Designing a minibinder against an immunoglobulin I-set domain

A site built from β-strands and their adjoining loops poses a mixed chemical problem. Backbone groups need precisely placed hydrogen-bond partners, nonpolar side chains need cover, and nearby charges resist being stripped of water. Here the site belonged to an immunoglobulin I-set domain-containing protein from Parachela, and the binder was a 78-residue miniprotein. All structures and effects below came from a structural model, so they are plausible predictions that have not been checked by experiment.

Target sequence: MSGMRKSPQITQKMSLHEAGDGSNLSIELRCTSHSEPQIAWLVNSAQVQDGGKYKLVFRKEGGADTYYASLTATGTTKNTSAPTKYEVRLRNDAGESMAWIQSFLG

Starting binder: SEEEAIEGSPEYKMYAKIVDRLLVRLRREAKQVPDDDEEGFDKIAKRATKKLQVLEKKGFKKLIAKLQSKVVAGQRTQ

Structure prediction before any mutation:
């Protein structure tokens, strides 16, 4: 078996992009993994699914072991009492990686 | 105009400097917190939230937006 087996390795740091009017946001990252990882997105510690407010994209890119992940949220508003925490978990047979980003847009 | 009067006031200018200094401090503090120390990042987010509440009471909308544009991010591998 070629290559070293590792948990998914985040290669493009998680970033958040807000629409200018604050009505939506998108969060994206990239990782490498020897096999397709399992992915979960959490908003304020509750797992969310594709559909409704959230659009989730997860796909392999090019010919390498590189994967693209994104979450888009619509109908967002600014919150001055607490930020919203967005979290992704990526797991393969060697382990798990996670990333989070906090925004006052939720 | 009301917007010009607010933004020209000594109080607004004082808070504008406070927000600028806070943003530098929050970025510096975030770099010092280990990537896997979620509690450390939560403390930084709470400090920003407290200042936002003060700015909201004063109606300093542009300063609120400036402080809200900052994000706190981290990651870890298990």
């Amino acid at each position: 078996m070629s290559g070293m087996r590792k948990s998914p390795q985040i290669t493009q740091k998680m970033s958040l992009h807000e629409a200018g009017d604050g009505s939506n946001l998108s969060i994206e990252l990239r990782c490498t993994s020897h096999s397709e990882p399992q992915i979960a997105w959490l908003v304020n510690s509750a797992q969310v699914q594709d559909g409704g407010k959230y659009k989730l994209v997860f796909r392999k890119e090019g010919g390498a072991d590189t994967y693209y992940a994104s979450l888009t949220a619509t109908g967002t508003t600014k919150n001055t009492s607490a930020p919203t925490k967005y979290e992704v978990r990526l797991r393969n047979d060697a382990g798990e990686s996670m990333a989070w980003i906090q925004s006052f847009l939720g | 105009s009301e917007e010009e009067a607010i933004e020209g006031s000594p109080e607004y200018k004082m808070y504008a400097k406070i927000v600028d200094r806070l943003l530098v401090r929050l970025r510096r503090e975030a770099k010092q917190v280990p990537d896997d120390d979620e509690e450390g990042f939560d403390k930084i987010a709470k400090r920003a939230t407290k200042k936002l509440q003060v700015l909201e009471k004063k109606g300093f909308k542009k300063l609120i937006a400036k402080l809200q544009s900052k994000v706190v991010a981290g990651q870890r591998t298990q």

The starting binder, which had no reliable placement on the target, served as the current lead until something beat it. Every change was made in the binder, and each step was judged against the current lead.

Step 1, F41Y+G74L+T77Q, gave a poorer predicted binder. It altered position 41 in the binder's third helix and two positions in its C-terminal strand. Neither version docked convincingly, so contacts could not explain the difference.

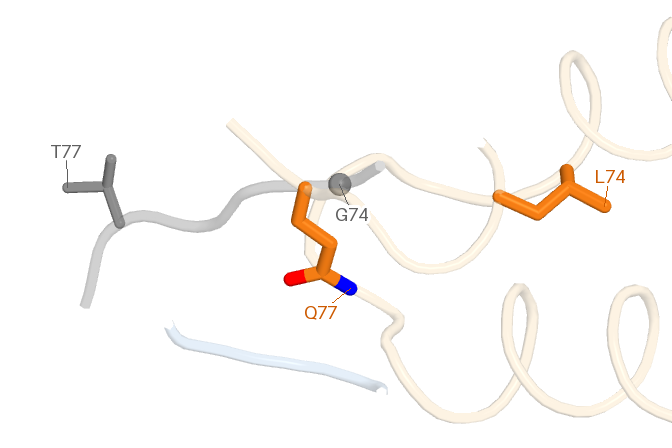
T77Q and G74L, with the old binder overlaid on the new pose; close-ups show old side chains in gray, new ones in orange and target residues in blue, though none is near enough here. Here and below, any dashes link polar atoms that lie close in one sampled model; a bond that most other predictions lack is treated as absent in the text.

Step 2, F41S, was predicted to boost binding and was kept. The binder now had a defined pose, with S41 hydrogen-bonded to target W100. A small polar side chain probably let the helix settle where an aromatic ring had not fitted.

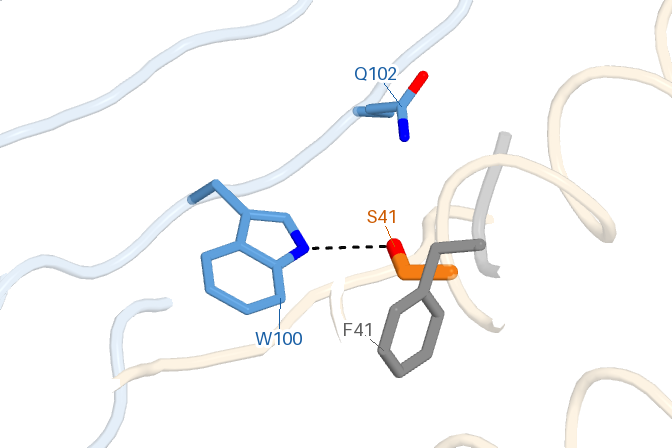
F41S beside target W100 and Q102.

In step 3, V72R was predicted to diminish binding sharply. The backbone of binder V72 had paired with that of target Q102, and with arginine the pose became uncertain. Valine favors strand geometry, which a long, charged replacement may have supported less well.

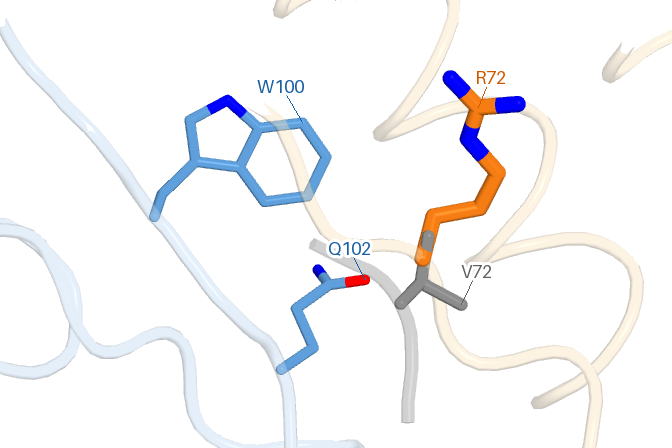
V72R with target W100 and Q102.

Step 4 tried A45G+A48T+L52G, a much poorer predicted binder. In the third helix, A48 and L52 had rested against target F104, while A45 grazed target P83, Q102 and F104. No dependable pose remained. Glycine removes nonpolar surface and destabilizes helices, and threonine may have crowded the ring, but these effects were not separated.

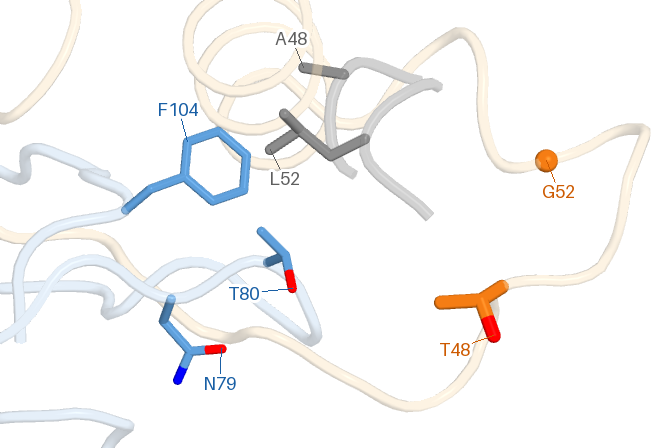
L52G and A48T overlaid on the earlier pose, near target N79, T80 and F104.

With D36E+Q68Y in step 5, the design was predicted to bind more weakly and lost its clear placement. Binder D36, in a loop, had only brushed target W100. Binder Q68, in the fourth helix, had lain against target K78 and F104 and hydrogen-bonded to the N79 backbone. Losing that amide seemed the likelier cause, though it was not tested alone.

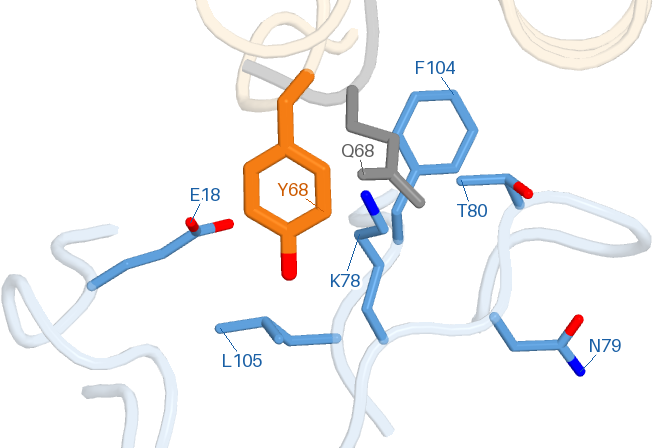
Q68Y among target residues including K78, N79, T80 and F104.

Step 6, S41Y+Q75M+T77H, also diminished predicted binding. Binder S41 had hydrogen-bonded to target W100, binder Q75 had covered target I10 and A99, and binder T77 had hydrogen-bonded to target S97. The variant could not be placed reliably, like the earlier designs with a ring at 41, although the strand changes may have contributed.

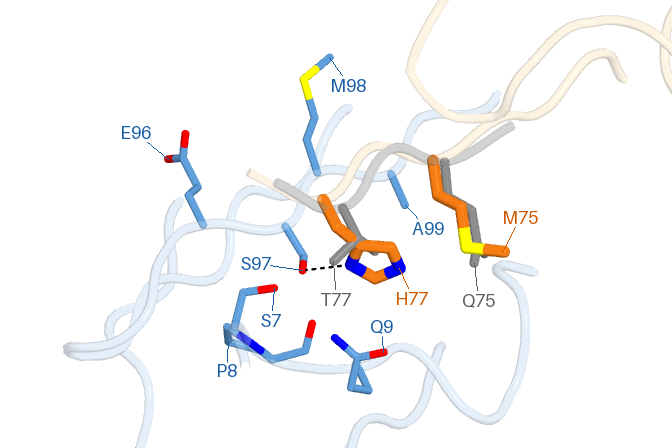
T77H and Q75M near target S7 to Q9 and E96 to A99.

Step 7 combined E56R+A73M+G74T and was predicted to bind far more weakly. Binder E56 had hydrogen-bonded to target T80. In the binder's strand, A73 had touched target I101, and G74 had paired with the backbone of target W100. Larger side chains might have disturbed that pairing, but there was no trustworthy pose in which to check.

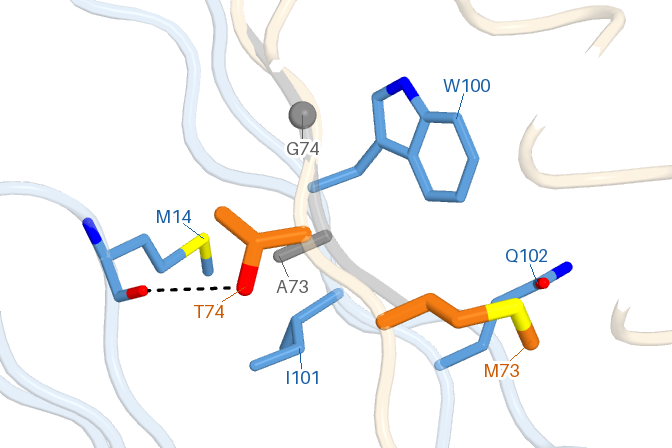
A73M and G74T with target M14, W100, I101 and Q102.

I64N+A73I, in step 8, made a poorer predicted binder with no settled pose. Binder I64 had made only glancing contact with target T80, though asparagine could have unsettled its helix. Binder position 73, against target I101, had again been enlarged, hinting at limited room without proving it.

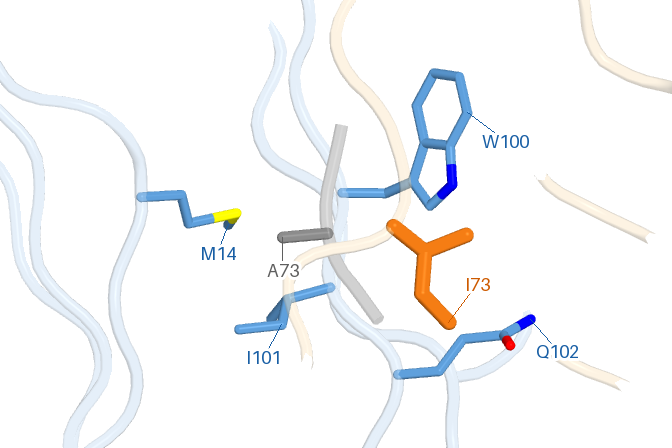
A73I with target M14, W100, I101 and Q102.

Step 9, S41F+Q53K+V71S, was predicted to diminish binding. It restored the ring at 41, replaced a glutamine that had hydrogen-bonded to the backbone of target S81, and removed a loop valine nestled against target I101 and S103. Any of these could have caused the uncertain docking that followed.

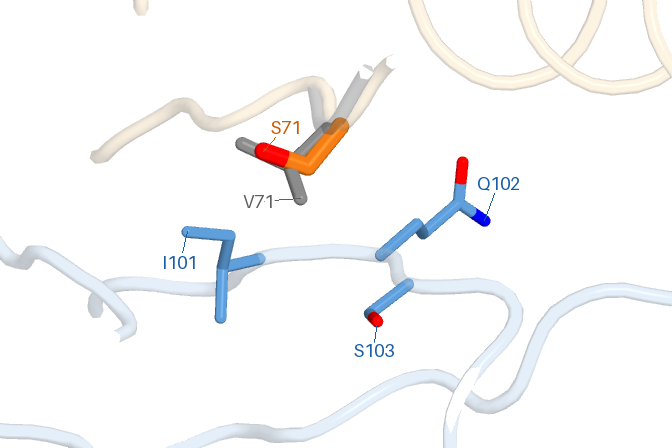
V71S next to target I101, Q102 and S103.

Step 10, A45M+E56A, was predicted to boost binding greatly and became the current lead. Where alanine had hardly reached, M45 packed against target P83, Q102, S103 and F104. Binder A56 still touched target T80 without the glutamate's hydrogen bond, and binder L52 now reached T80 too. Flexible, nonpolar methionine plausibly filled spare space, though the two changes shared the credit. The hydrogen bond from binder S41 to target W100 disappeared, suggesting that serine's small size had mattered more than that bond.

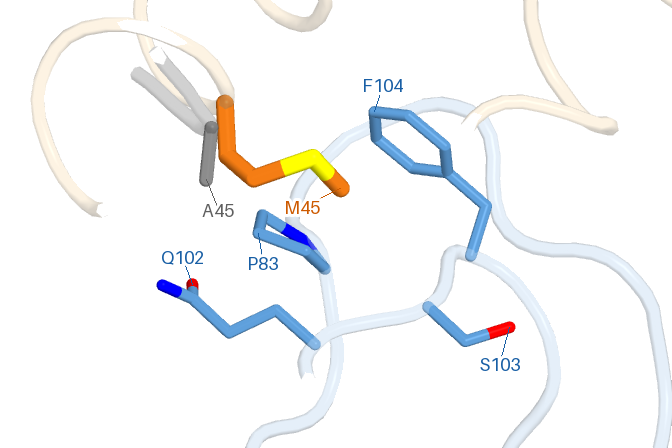
A45M with target P83, Q102, S103 and F104.

In step 11, R76P yielded a much poorer predicted binder. Binder R76 had paired backbone to backbone with target M98. Proline touched target M98 and W100 but lost the pairing, as expected of a residue with no amide hydrogen. The salt bridge from binder D42 to target K85 also went, along with hydrogen bonds from binder Q53 and Q78 to target S81 and S7, respectively.

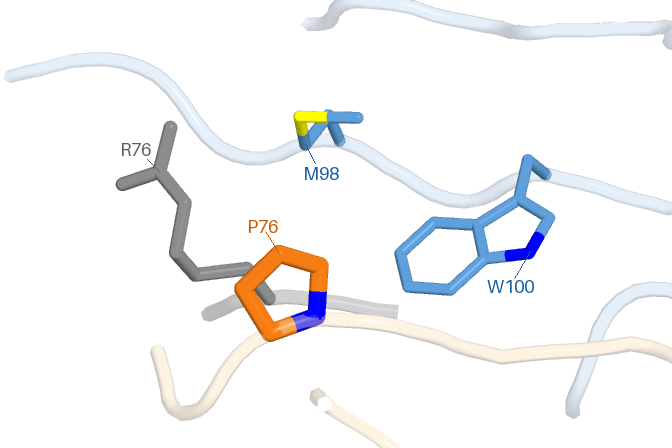
R76P beside target M98 and W100.

Step 12 introduced Q75I, and predicted binding fell steeply. The glutamine had lain across target I10 and A99, whereas the variant found no convincing pose. Isoleucine usually suits strands and nonpolar neighbors, so the contacts offered no clear explanation. Its branched shape may have fitted badly.

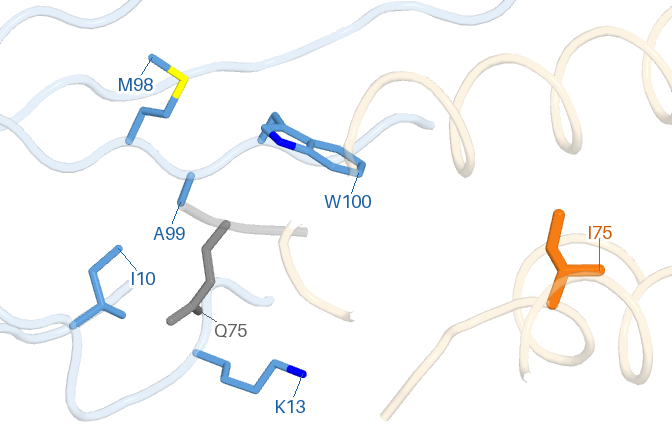
Q75I overlaid on the earlier pose, with target I10, K13, M98, A99 and W100.

Step 13, T49N+S69K+K70F, was predicted to bind more tightly, and all three changes were carried forward. N49 kept the threonine's contact with target P83 and F104 and added a hydrogen bond to the target S81 backbone. Binder K69 made no lasting contact, and binder F70, like the lysine before it, only skimmed target Q102 to F104. Binder S41 also regained its bond to target W100. The new amide was the most visible explanation, but it was not isolated.

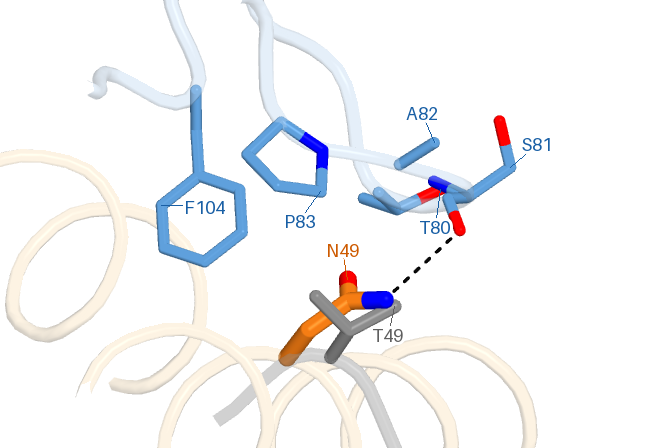
T49N with target T80 to P83 and F104.

R76K, in step 14, left predicted binding essentially unchanged, so arginine stayed. Lysine preserved the backbone pairing with target M98 while giving up the packing against it. Since proline had done the reverse, the backbone appeared to matter more than the side chain here.

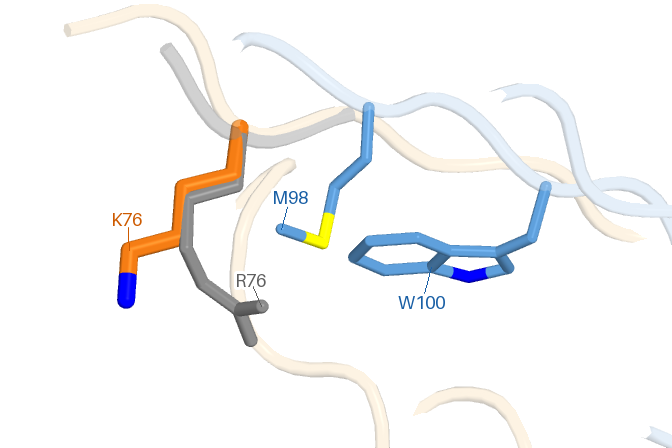
R76K beside target M98 and W100.

Step 15, Q53K+A56D, gave a comparable predicted binder and was not adopted. K53 leaned on target S81 instead of hydrogen-bonding to its backbone, D56 lost steady contact with target T80, and binder T77 gained packing on target S97. This end of the third helix seemed tolerant, unless opposing effects had cancelled.

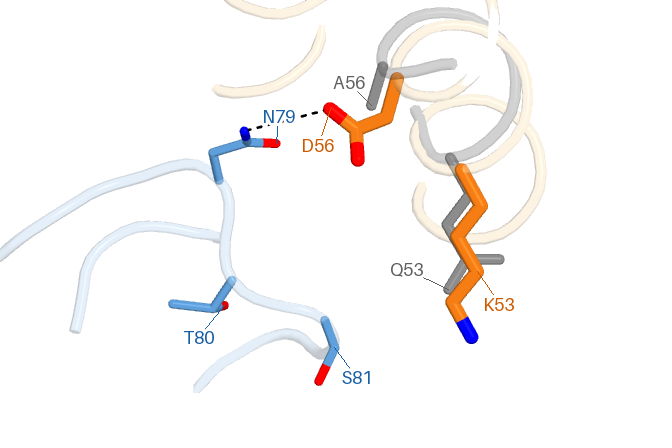
Q53K and A56D near target N79, T80 and S81.

Step 16, E38T+N49D+Q78S, was predicted to diminish binding severely. T38 still touched target W100, but the salt bridges from binder positions 38 and 42 to target K85 both vanished. D49 kept contact with target F104 yet lost P83 and the bond to the S81 backbone, perhaps because aspartate cannot donate a hydrogen bond as asparagine does. S78 retained the backbone bonds to target S7 and E96 and added a side-chain bond to the E96 backbone, while binder S41 switched from target W100 to Q102. The losses along the helix probably outweighed these gains.

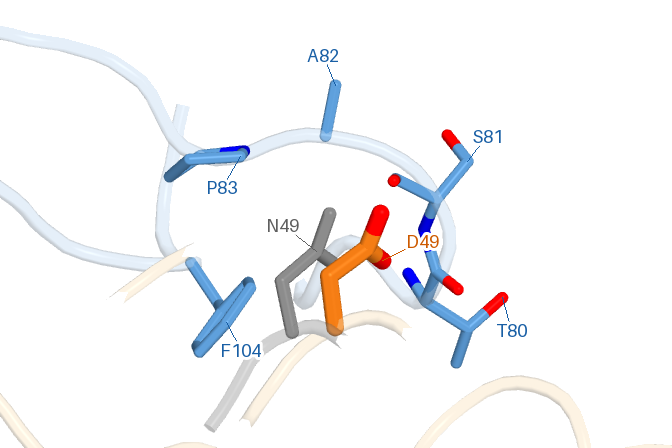
N49D with target T80 to P83 and F104.

Step 17, D35E+L52I, made little difference to predicted binding and was set aside. E35 maintained the loop's salt bridge to target K13, and I52 still covered target T80 and F104, so both conservative changes preserved their local roles. Binder A56 lost contact with target T80 and binder Q68 lost its bond to target N79, with no evident net cost.

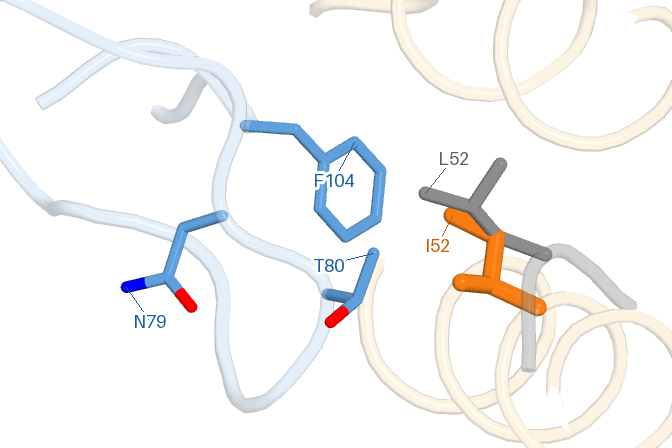
L52I near target N79, T80 and F104.

The best design overall came from step 13 and carried F41S+A45M+T49N+E56A+S69K+K70F. It was a far better predicted binder than the start, with a confidently modelled interface.

Final binder: SEEEAIEGSPEYKMYAKIVDRLLVRLRREAKQVPDDDEEGSDKIMKRANKKLQVLAKKGFKKLIAKLQKFVVAGQRTQ

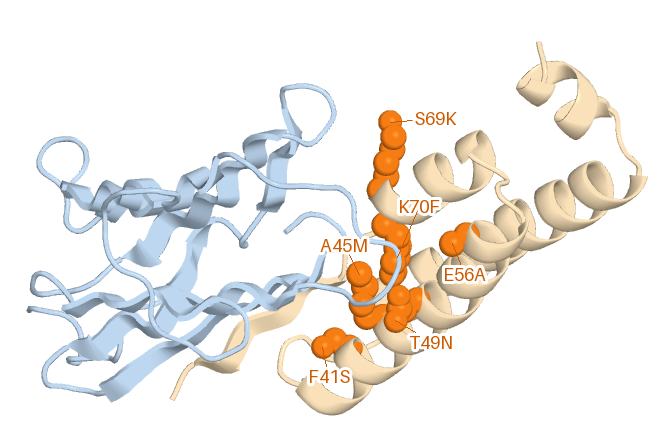
The final complex, with the target in pale blue, the binder in pale orange and side chains that differ from the start as orange spheres.

For this target, the predictions favored a binder strand whose positions 72, 74 and 76, followed by 78, paired with the backbone of target Q102, W100, M98 and E96. Valine suited 72, glutamine suited 75, and either arginine or lysine served at 76. Small residues at 73 and 74 looked safest, although larger ones were tried only alongside other changes.

They also favored a helix covering target P83 and F104 with nonpolar side chains: methionine at 45, alanine at 48, and leucine or isoleucine at 52. Around that patch, the preferred binder had a small serine at 41 beside target W100, an amide at 49 for the target S81 backbone, and acidic residues at 38 and 42 for target K85 and at 35 for target K13. The clearest things to avoid were an aromatic ring at 41, arginine at 72, isoleucine at 75 and proline at 76. On the less direct evidence of combined changes, the predictions also disfavored glycine in the contact helix, aspartate at 49 and loss of the acid at 38.